A phenylalanine on a helix of the target, fungal acyl-protein thioesterase 1, lay against side chains from two strands of a 70-residue minibinder. Every structure and outcome below reflects a computed view of this interface, not a laboratory measurement.

Target sequence: MYASPHPSLRPHPINNTQLDFEESIRNQDEQGILRTRDYFNTLIKEQIDAGIKPSRIVLGGFSQGGAMSVFTGLTNKEKLGGVFGLSCYLLLSDRLKNYTPEDFPNKSTPFFLGHGLEDEIVPHQFGALSVEKMKAFGLEDVSFKSYPGLGHSADPDEIEDLEAFLNKTIPPEGDGQTTAGL

Starting binder sequence: MALDYFLTFETKLKLGDEDAYVIILFDPSPFDKEEYREEFKGLEGFVVVSANDKELILESDNTKIRIKRL

Predicted starting complex, target first:
């Protein structure tokens, strides 16, 4: 049986890393991803039910936890305060619409993705392509930061950028001086 | 993706009048809950609030560490 002339199999301007990323999507465990998202959704809901505003919740992670955080945050029914993903990639990127609420609550939610340039576990280009797909899907606030000399890890520069992201997305609110006096 | 145990850190932040919450997800671990329990045994201010075949949960005043098999 000779190979099909489908576009994904053609020798075209798509570079090898982009082709590898597209093929990796087909190997993703969709049922496992959805089950895991459902669990993390219950953690988020517990805090909302406990009185924390959704806009004051940040979800993030590293590597596979980063990938799950981005997917969970993007598809959440509540508008979160922010989402971050370190050394990670976009899950189920070929079918995101199937899992995203129609009103797209997190369209304007800040997303921060950080990735080492020398990452040999999750190639940096997987992170870069993921951000392109996130923006193409309609996310309005996606930041992508690359770290020279960094592999599959986090360094002080990345941690500092993450701290700045948290200060931006969940800043101190209210007037503790006024409420503390009461 | 082999889903053994997920590790999460959850932190409640008291930032003026409006509390905030941060949930951080890490890679699944093949280690069982007793290995994680021993690793976290000496953490000051944490107490075990759940330990069974599916999970280990430790809590402090503002932080939860969950190790859960899905």
């Amino acid at each position: 049986m000779y190979a099909s002339p489908h576009p994904s199999l053609r020798p075209h301007p798509i570079n090898n890393t982009q082709l590898d990323f597209e093929e990796s999507i087909r190997n993703q465990d969709e049922q496992g991803i959805l089950r895991t998202r459902d669990y993390f959704n219950t953690l988020i809901k517990e805090q909302i039910d406990a009185g924390i505003k959704p806009s004051r919740i940040v979800l993030g992670g590293f590597s596979q936890g980063g990938a799950m955080s981005v997917f969970t945050g993007l598809t959440n029914k509540e508008k979160l305060g922010g989402v971050f993903g370190l050394s990670c990639y976009l899950l189920l990127s070929d079918r995101l619409k199937n899992y995203t609420p129609e009103d797209f609550p997190n369209k304007s939610t800040p997303f921060f993705l950080g990735h080492g340039l020398e990452d040999e576990i999750v190639p940096h280009q997987f992170g870069a392509l993921s951000v392109e797909k996130m923006k193409a899907f309609g996310l309005e606030d996606v930041s992508f930061k690359s770290y020279p000399g960094l592999g599959h890890s986090a360094d002080p520069d990345e941690i500092e950028d993450l701290e700045a992201f948290l200060n931006k997305t969940i800043p101190p609110e209210g007037d503790g001086q006024t409420t503390a006096g009461l | 993706m082999a889903l053994d145990y997920f590790l999460t850190f959850e932190t409640k932040l008291k930032l003026g009048d409006e509390d905030a919450y941060v949930i951080i997800l890490f890679d699944p671990s093949p280690f069982d809950k007793e290995e994680y329990r021993e690793e976290f045994k000496g953490l000051e201010g944490f107490v075990v609030v759940s330990a069974n075949d599916k999970e280990l949960i430790l809590e402090s005043d503002n932080t939860k560490i969950r190790i859960k098999r899905l």

That residue, target Phe40, met binder Phe6, Thr8 and Leu25. The binder's second strand paired with the target backbone from Arg56 to Phe62, and the preceding loop ran alongside target Glu173. Each mutant was built on and compared with the template, the best design up to that point.

The first mutant carried glutamine in place of Asp17, phenylalanine in place of Arg66 and methionine in place of Leu70, and predicted binding declined. Met70 kept the packing against target Thr36 and Tyr39. However, position 17 lost its hydrogen bonds to target Glu173 and Asp175, and position 66 its salt bridge to target Glu46, either of which may have mattered.

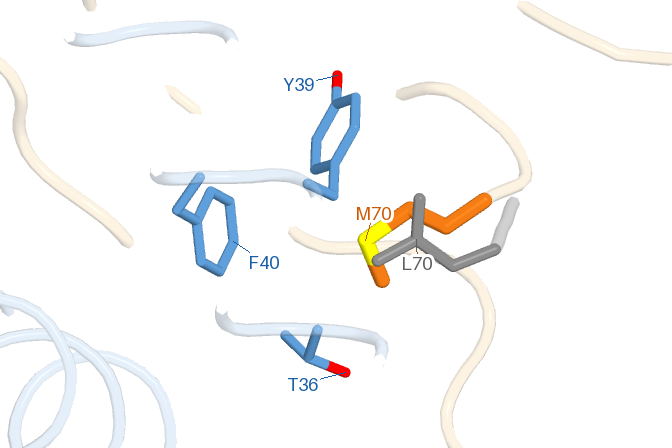
Methionine in place of Leu70 near target Thr36, Tyr39 and Phe40, with the old side chain gray, the new one orange and target residues blue. Only one of the repeated predictions is pictured each time, with dashes for its possible hydrogen bonds; the discussion ignores those that don't recur across predictions.

Tryptophan in place of Thr8, with alanine in place of Tyr21, seemed to leave modelled affinity lower. On the first strand, Trp8 lost threonine's contact with target Phe40. Ala21 preserved the strand pairing but could not replace tyrosine's hydrogen bond to target Gln47.

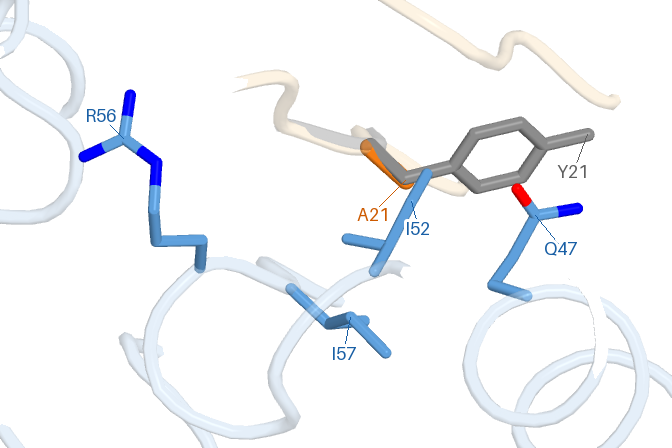
Alanine in place of Tyr21, near target Gln47, Ile52 and Arg56.

Phenylalanine in place of Thr8, lysine in place of Gly16 and threonine in place of Tyr21 were evaluated together, and the prediction was strongly unfavorable. No reliable binding arrangement emerged. As before, position 8 had grown and Tyr21 was gone, so their effects could not be separated.

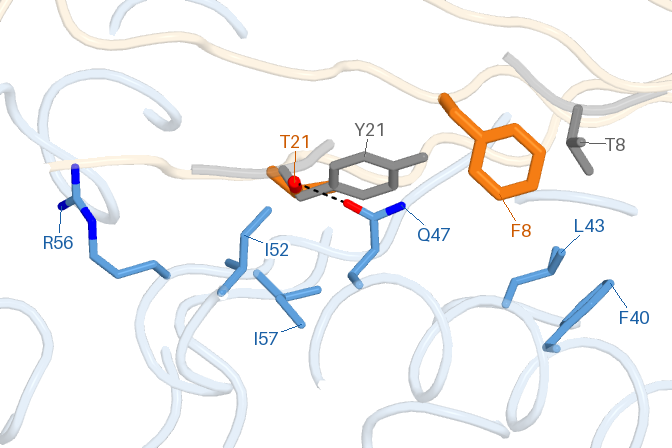
Threonine in place of Tyr21 and phenylalanine in place of Thr8, with target Phe40, Gln47 and Arg56.

Introduced together, glutamate in place of Ile23, threonine in place of Asp27 and asparagine in place of Leu70 severely compromised predicted affinity. The binder could not be placed with confidence. Ile23 had nestled among target Leu43, Ile44 and Leu59, where burying a charge would probably be costly.

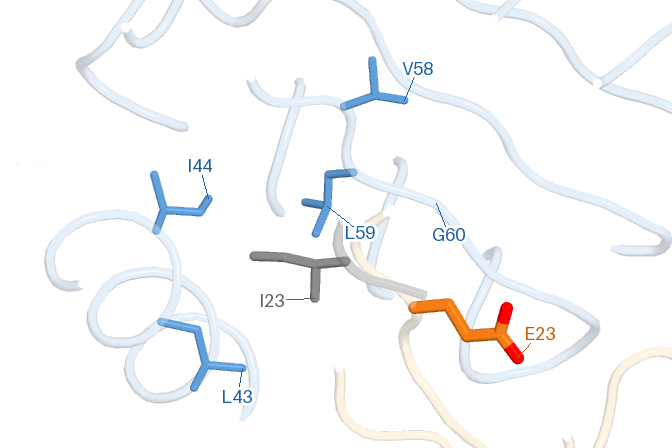
Glutamate in place of Ile23, near target Leu43, Ile44 and Leu59.

With lysine in place of Glu18, tyrosine in place of Leu25 and isoleucine in place of Arg66, the target was expected to be held far more weakly. The complex was uncertain. The binder's salt-bridge partners for target Lys53 and Glu46 were gone, and tyrosine may have been too large for the space beside target Phe40 and Gly65.

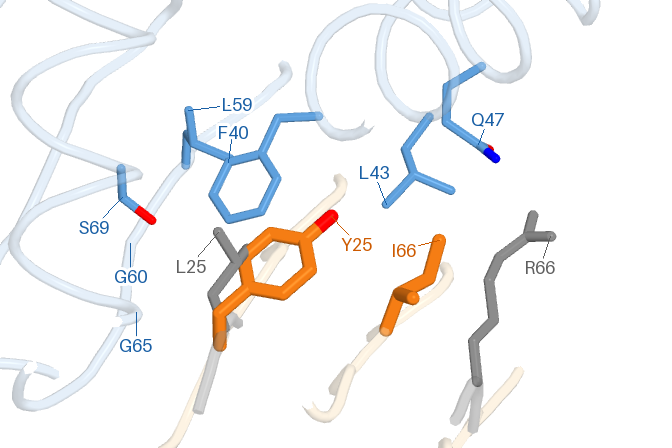
Tyrosine in place of Leu25 and isoleucine in place of Arg66, with target Phe40, Leu43 and Gly65.

The computed effect of tyrosine in place of Glu18 and threonine in place of Asp27 was about neutral, and the template was retained. Tyr18 traded the salt bridge to target Lys53 for packing, while Thr27 still touched target Gln64 but no longer hydrogen-bonded to the backbone there. Neither acidic side chain appeared essential.

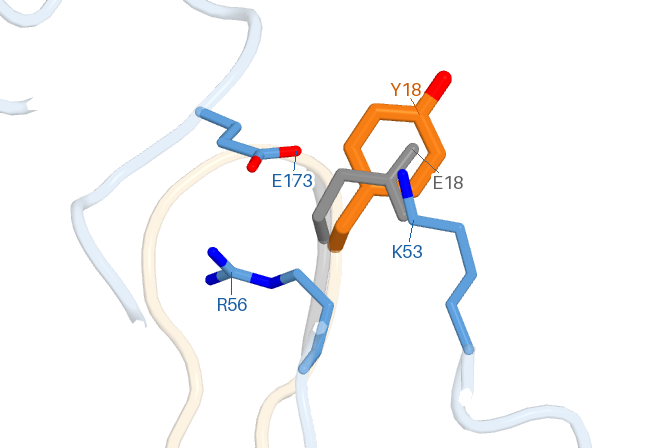
Tyrosine in place of Glu18, near target Lys53, Arg56 and Glu173.

The next mutant had isoleucine in place of Leu3, methionine in place of Leu15 and aspartate in place of Tyr21, and predicted binding fell steeply. No dependable complex was obtained. Exchanging the ring that had rested on target Gln47 for a short charged group was one plausible cause, and disturbing Leu15's fit against target Ile170 and Pro172 was another.

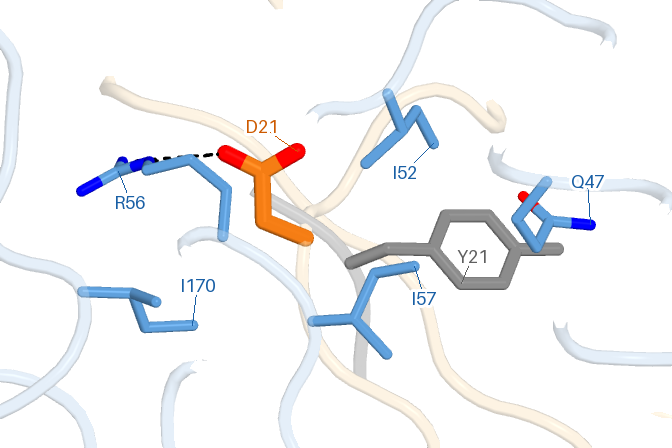
Aspartate in place of Tyr21, near target Gln47, Ile52 and Arg56.

Valine in place of Glu18, with isoleucine in place of Leu25, appeared to leave modelled affinity higher. Val18 gave up the salt bridge but lay against target Arg56 and gained a backbone hydrogen bond to target Glu173. Ile25, whose branched shape suits strands, stayed against target Phe40, Leu59 and Gly65. Elsewhere, binder Leu3 engaged target Ile33, Thr36 and Gln64. Neither substitution could be credited alone, and both entered the new template.

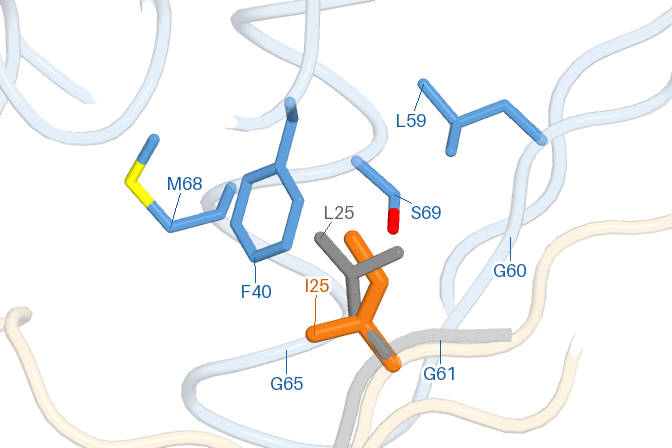
Isoleucine in place of Leu25, near target Phe40, Leu59 and Gly65.

Asparagine in place of Ala2, glutamine in place of Glu10 and glutamate in place of Asp27 drew a strongly unfavorable prediction. The longer Glu27 hydrogen-bonded to target Gln64, but the binder shifted, and its Leu3 let go of target Thr36, Gln64 and Leu91. Those losses may have outweighed the new bond.

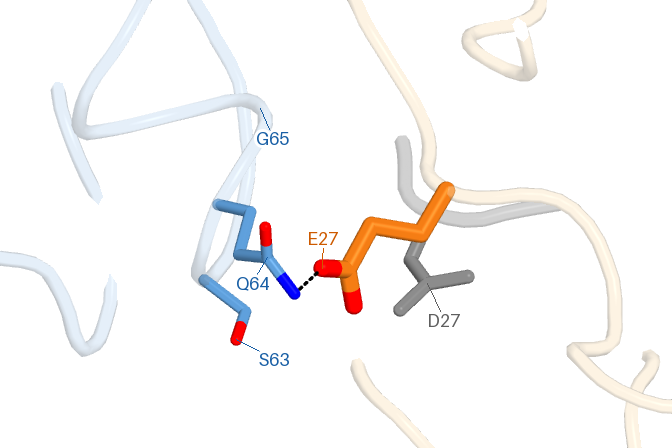
Glutamate in place of Asp27, near target Ser63, Gln64 and Gly65.

Introduced into the template, tyrosine in place of Leu3 and valine in place of Ile24 compromised computed affinity. Val24 still touched target Phe84, whereas Tyr3 made no lasting contact with leucine's former site at target Ile33, Gln64, Met68 and Leu91. The larger, more polar tyrosine therefore seemed the likelier cause.

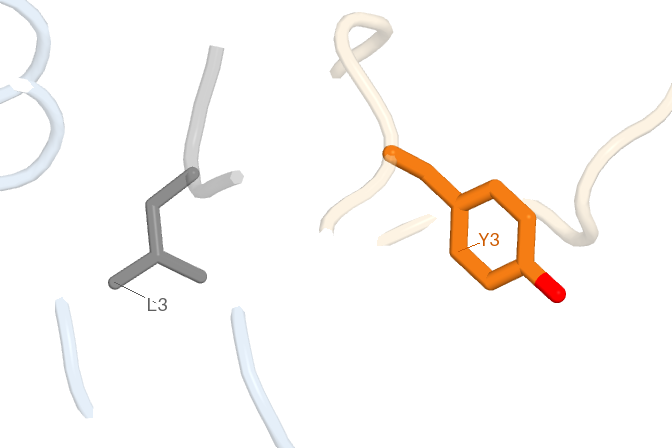
Tyrosine in place of Leu3, with the old binder overlaid on the new pose and no target residue close enough to draw.

With threonine in place of Asp19 and serine in place of Asn62, a much weaker hold on the target was expected. Thr19 settled against target Ile52, and position 62 stayed out of the interface. Binder Leu3 lost contact with target Ile33, Thr36 and Met68, although nothing around either loop substitution explained why.

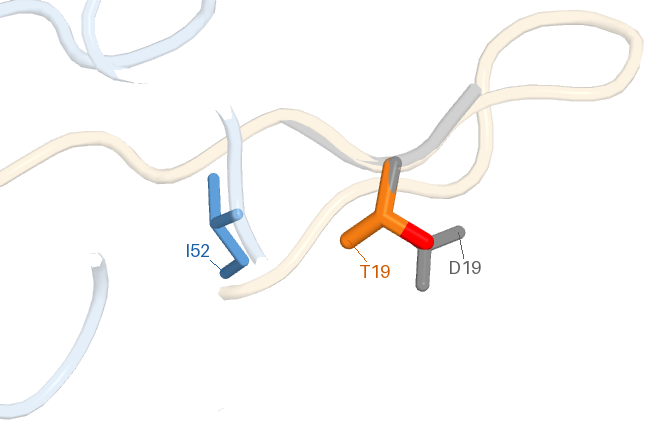
Threonine in place of Asp19, beside target Ile52.

The effect of phenylalanine in place of Leu3, leucine in place of Asp17 and tyrosine in place of Lys68 was reduced predicted binding. Phe3 and Tyr68 kept their predecessors' contacts. Possible causes were that nonpolar Leu17 could not hydrogen-bond to the backbone of target Asp175, and that binder Phe6 withdrew from target Gln64 and Gly65.

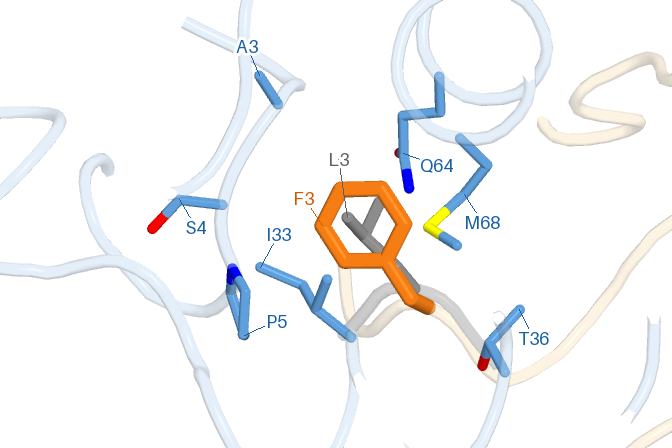
Phenylalanine in place of Leu3, near target Ile33, Thr36, Gln64 and Met68.

Another mutant received aspartate in place of Gly16, proline in place of Asp17 and isoleucine in place of Leu70, and modelled binding declined sharply. Proline is rigid and lacks an amide hydrogen, which may explain why position 17 lost its hydrogen bonds to target Glu173 and Asp175. Binder Leu3 also loosened, while Ile70 added contact with target Arg35.

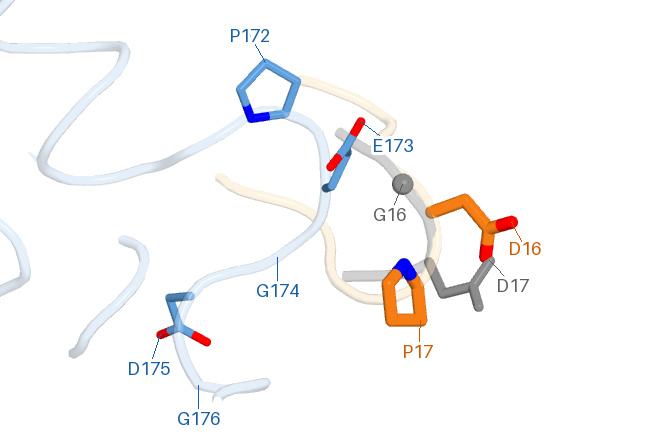
Proline in place of Asp17 and aspartate in place of Gly16, alongside target Pro172 to Gly176.

Valine in place of Phe6, with glutamate in place of Asp17, seemed to leave computed affinity lower. The smaller Val6 reached only target Tyr39 and Phe40, and nearby binder Leu3 lost contacts too. Glu17 kept a negative charge near target Asp175 without aspartate's hydrogen bond, probably a poor exchange.

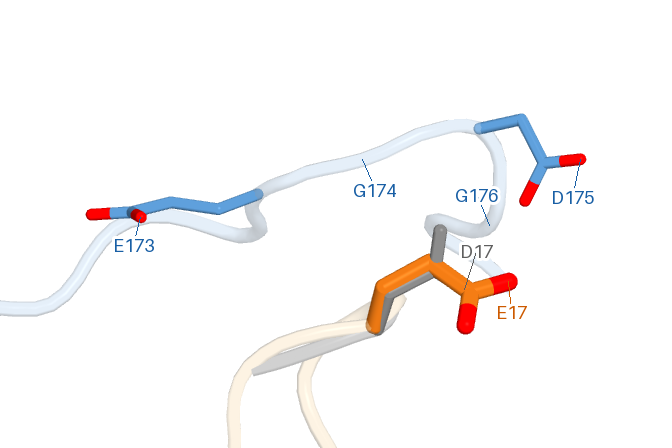
Glutamate in place of Asp17, near target Glu173, Gly174 and Asp175.

Aspartate in place of Val18 and asparagine in place of Ile25 were evaluated, and the prediction was markedly unfavorable. Asp18 restored the salt bridge to target Lys53 but lost valine's packing and its backbone bond to target Glu173. Asn25 hydrogen-bonded to target Ser69 but left target Leu59, and binder Leu3 again lost contacts. The polar gains apparently did not repay the lost packing.

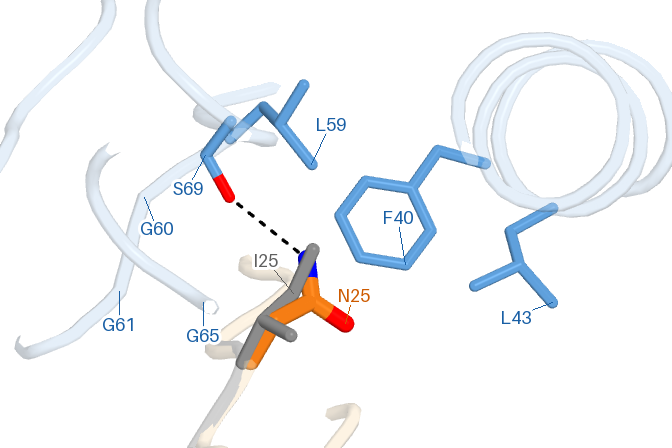
Asparagine in place of Ile25, near target Phe40, Leu59 and Ser69.

Introduced together, aspartate in place of Glu10 and histidine in place of Gly16 greatly compromised predicted affinity. The binder's placement became unreliable. Both original residues had only grazed the target, so contacts offered no explanation, though the loop may have needed glycine's backbone freedom.

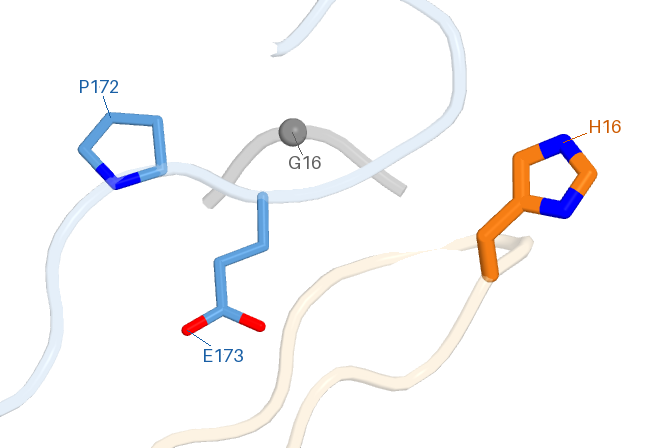
Histidine in place of Gly16, overlaid on the earlier design's pose near target Pro172 and Glu173.

With valine in place of Ile24, valine in place of Tyr36 and lysine in place of Glu44, the binder was expected to hold the target more tightly. Val24 remained against target Phe84, while binder positions 36, in a helix, and 44, in a loop, made no persistent target contact. Binder Phe6 left target Gln64, Gly65 and Met68 and met target Tyr39, to which binder Arg66 now hydrogen-bonded. The benefit seemed indirect and could not be assigned to one substitution. All three were kept.

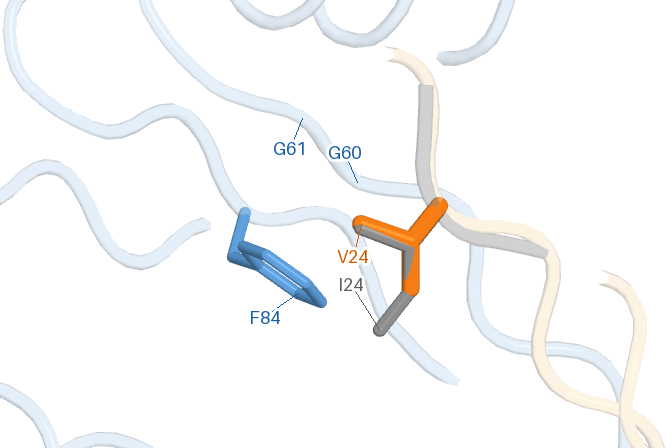
Valine in place of Ile24, near target Gly60, Gly61 and Phe84.

This mutant was the best design overall and was predicted to bind far better than the starting binder, from which it differed by Val18, Val24, Ile25, Val36 and Lys44.

Final binder sequence: MALDYFLTFETKLKLGDVDAYVIVIFDPSPFDKEEVREEFKGLKGFVVVSANDKELILESDNTKIRIKRL

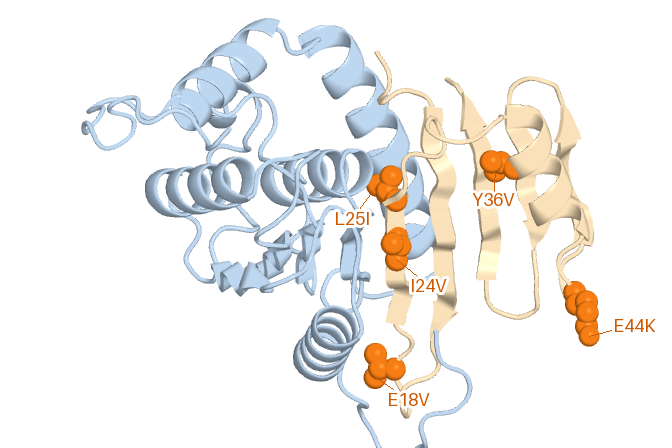
The final complex, with the target pale blue, the binder pale orange and side chains that differ from the start as orange spheres.

Overall, the predictions favored a binder strand paired with target Arg56 to Phe62, carrying tyrosine at 21 for target Gln47 and branched hydrophobic side chains at 23, 24 and 25 for target Leu59, Phe84 and Phe40. Around it, they favored leucine at 3 near target Ile33, phenylalanine at 6 and a small residue at 8 against target Phe40, and binder Arg66, Lys68 and Leu70 around target Tyr39. In the binder loop beside target Glu173, they favored Leu15, flexible Gly16, hydrogen-bonding Asp17 and compact Val18, with no need for a salt bridge at 18.

The changes to avoid, all inferred from combined substitutions, were charged or polar residues at 23 and 25, aromatic bulk at 8, removal of the rings at 6 and 21, and replacement of Gly16 or Asp17. New polar contacts were also not favored when they came with a loosening of binder Leu3.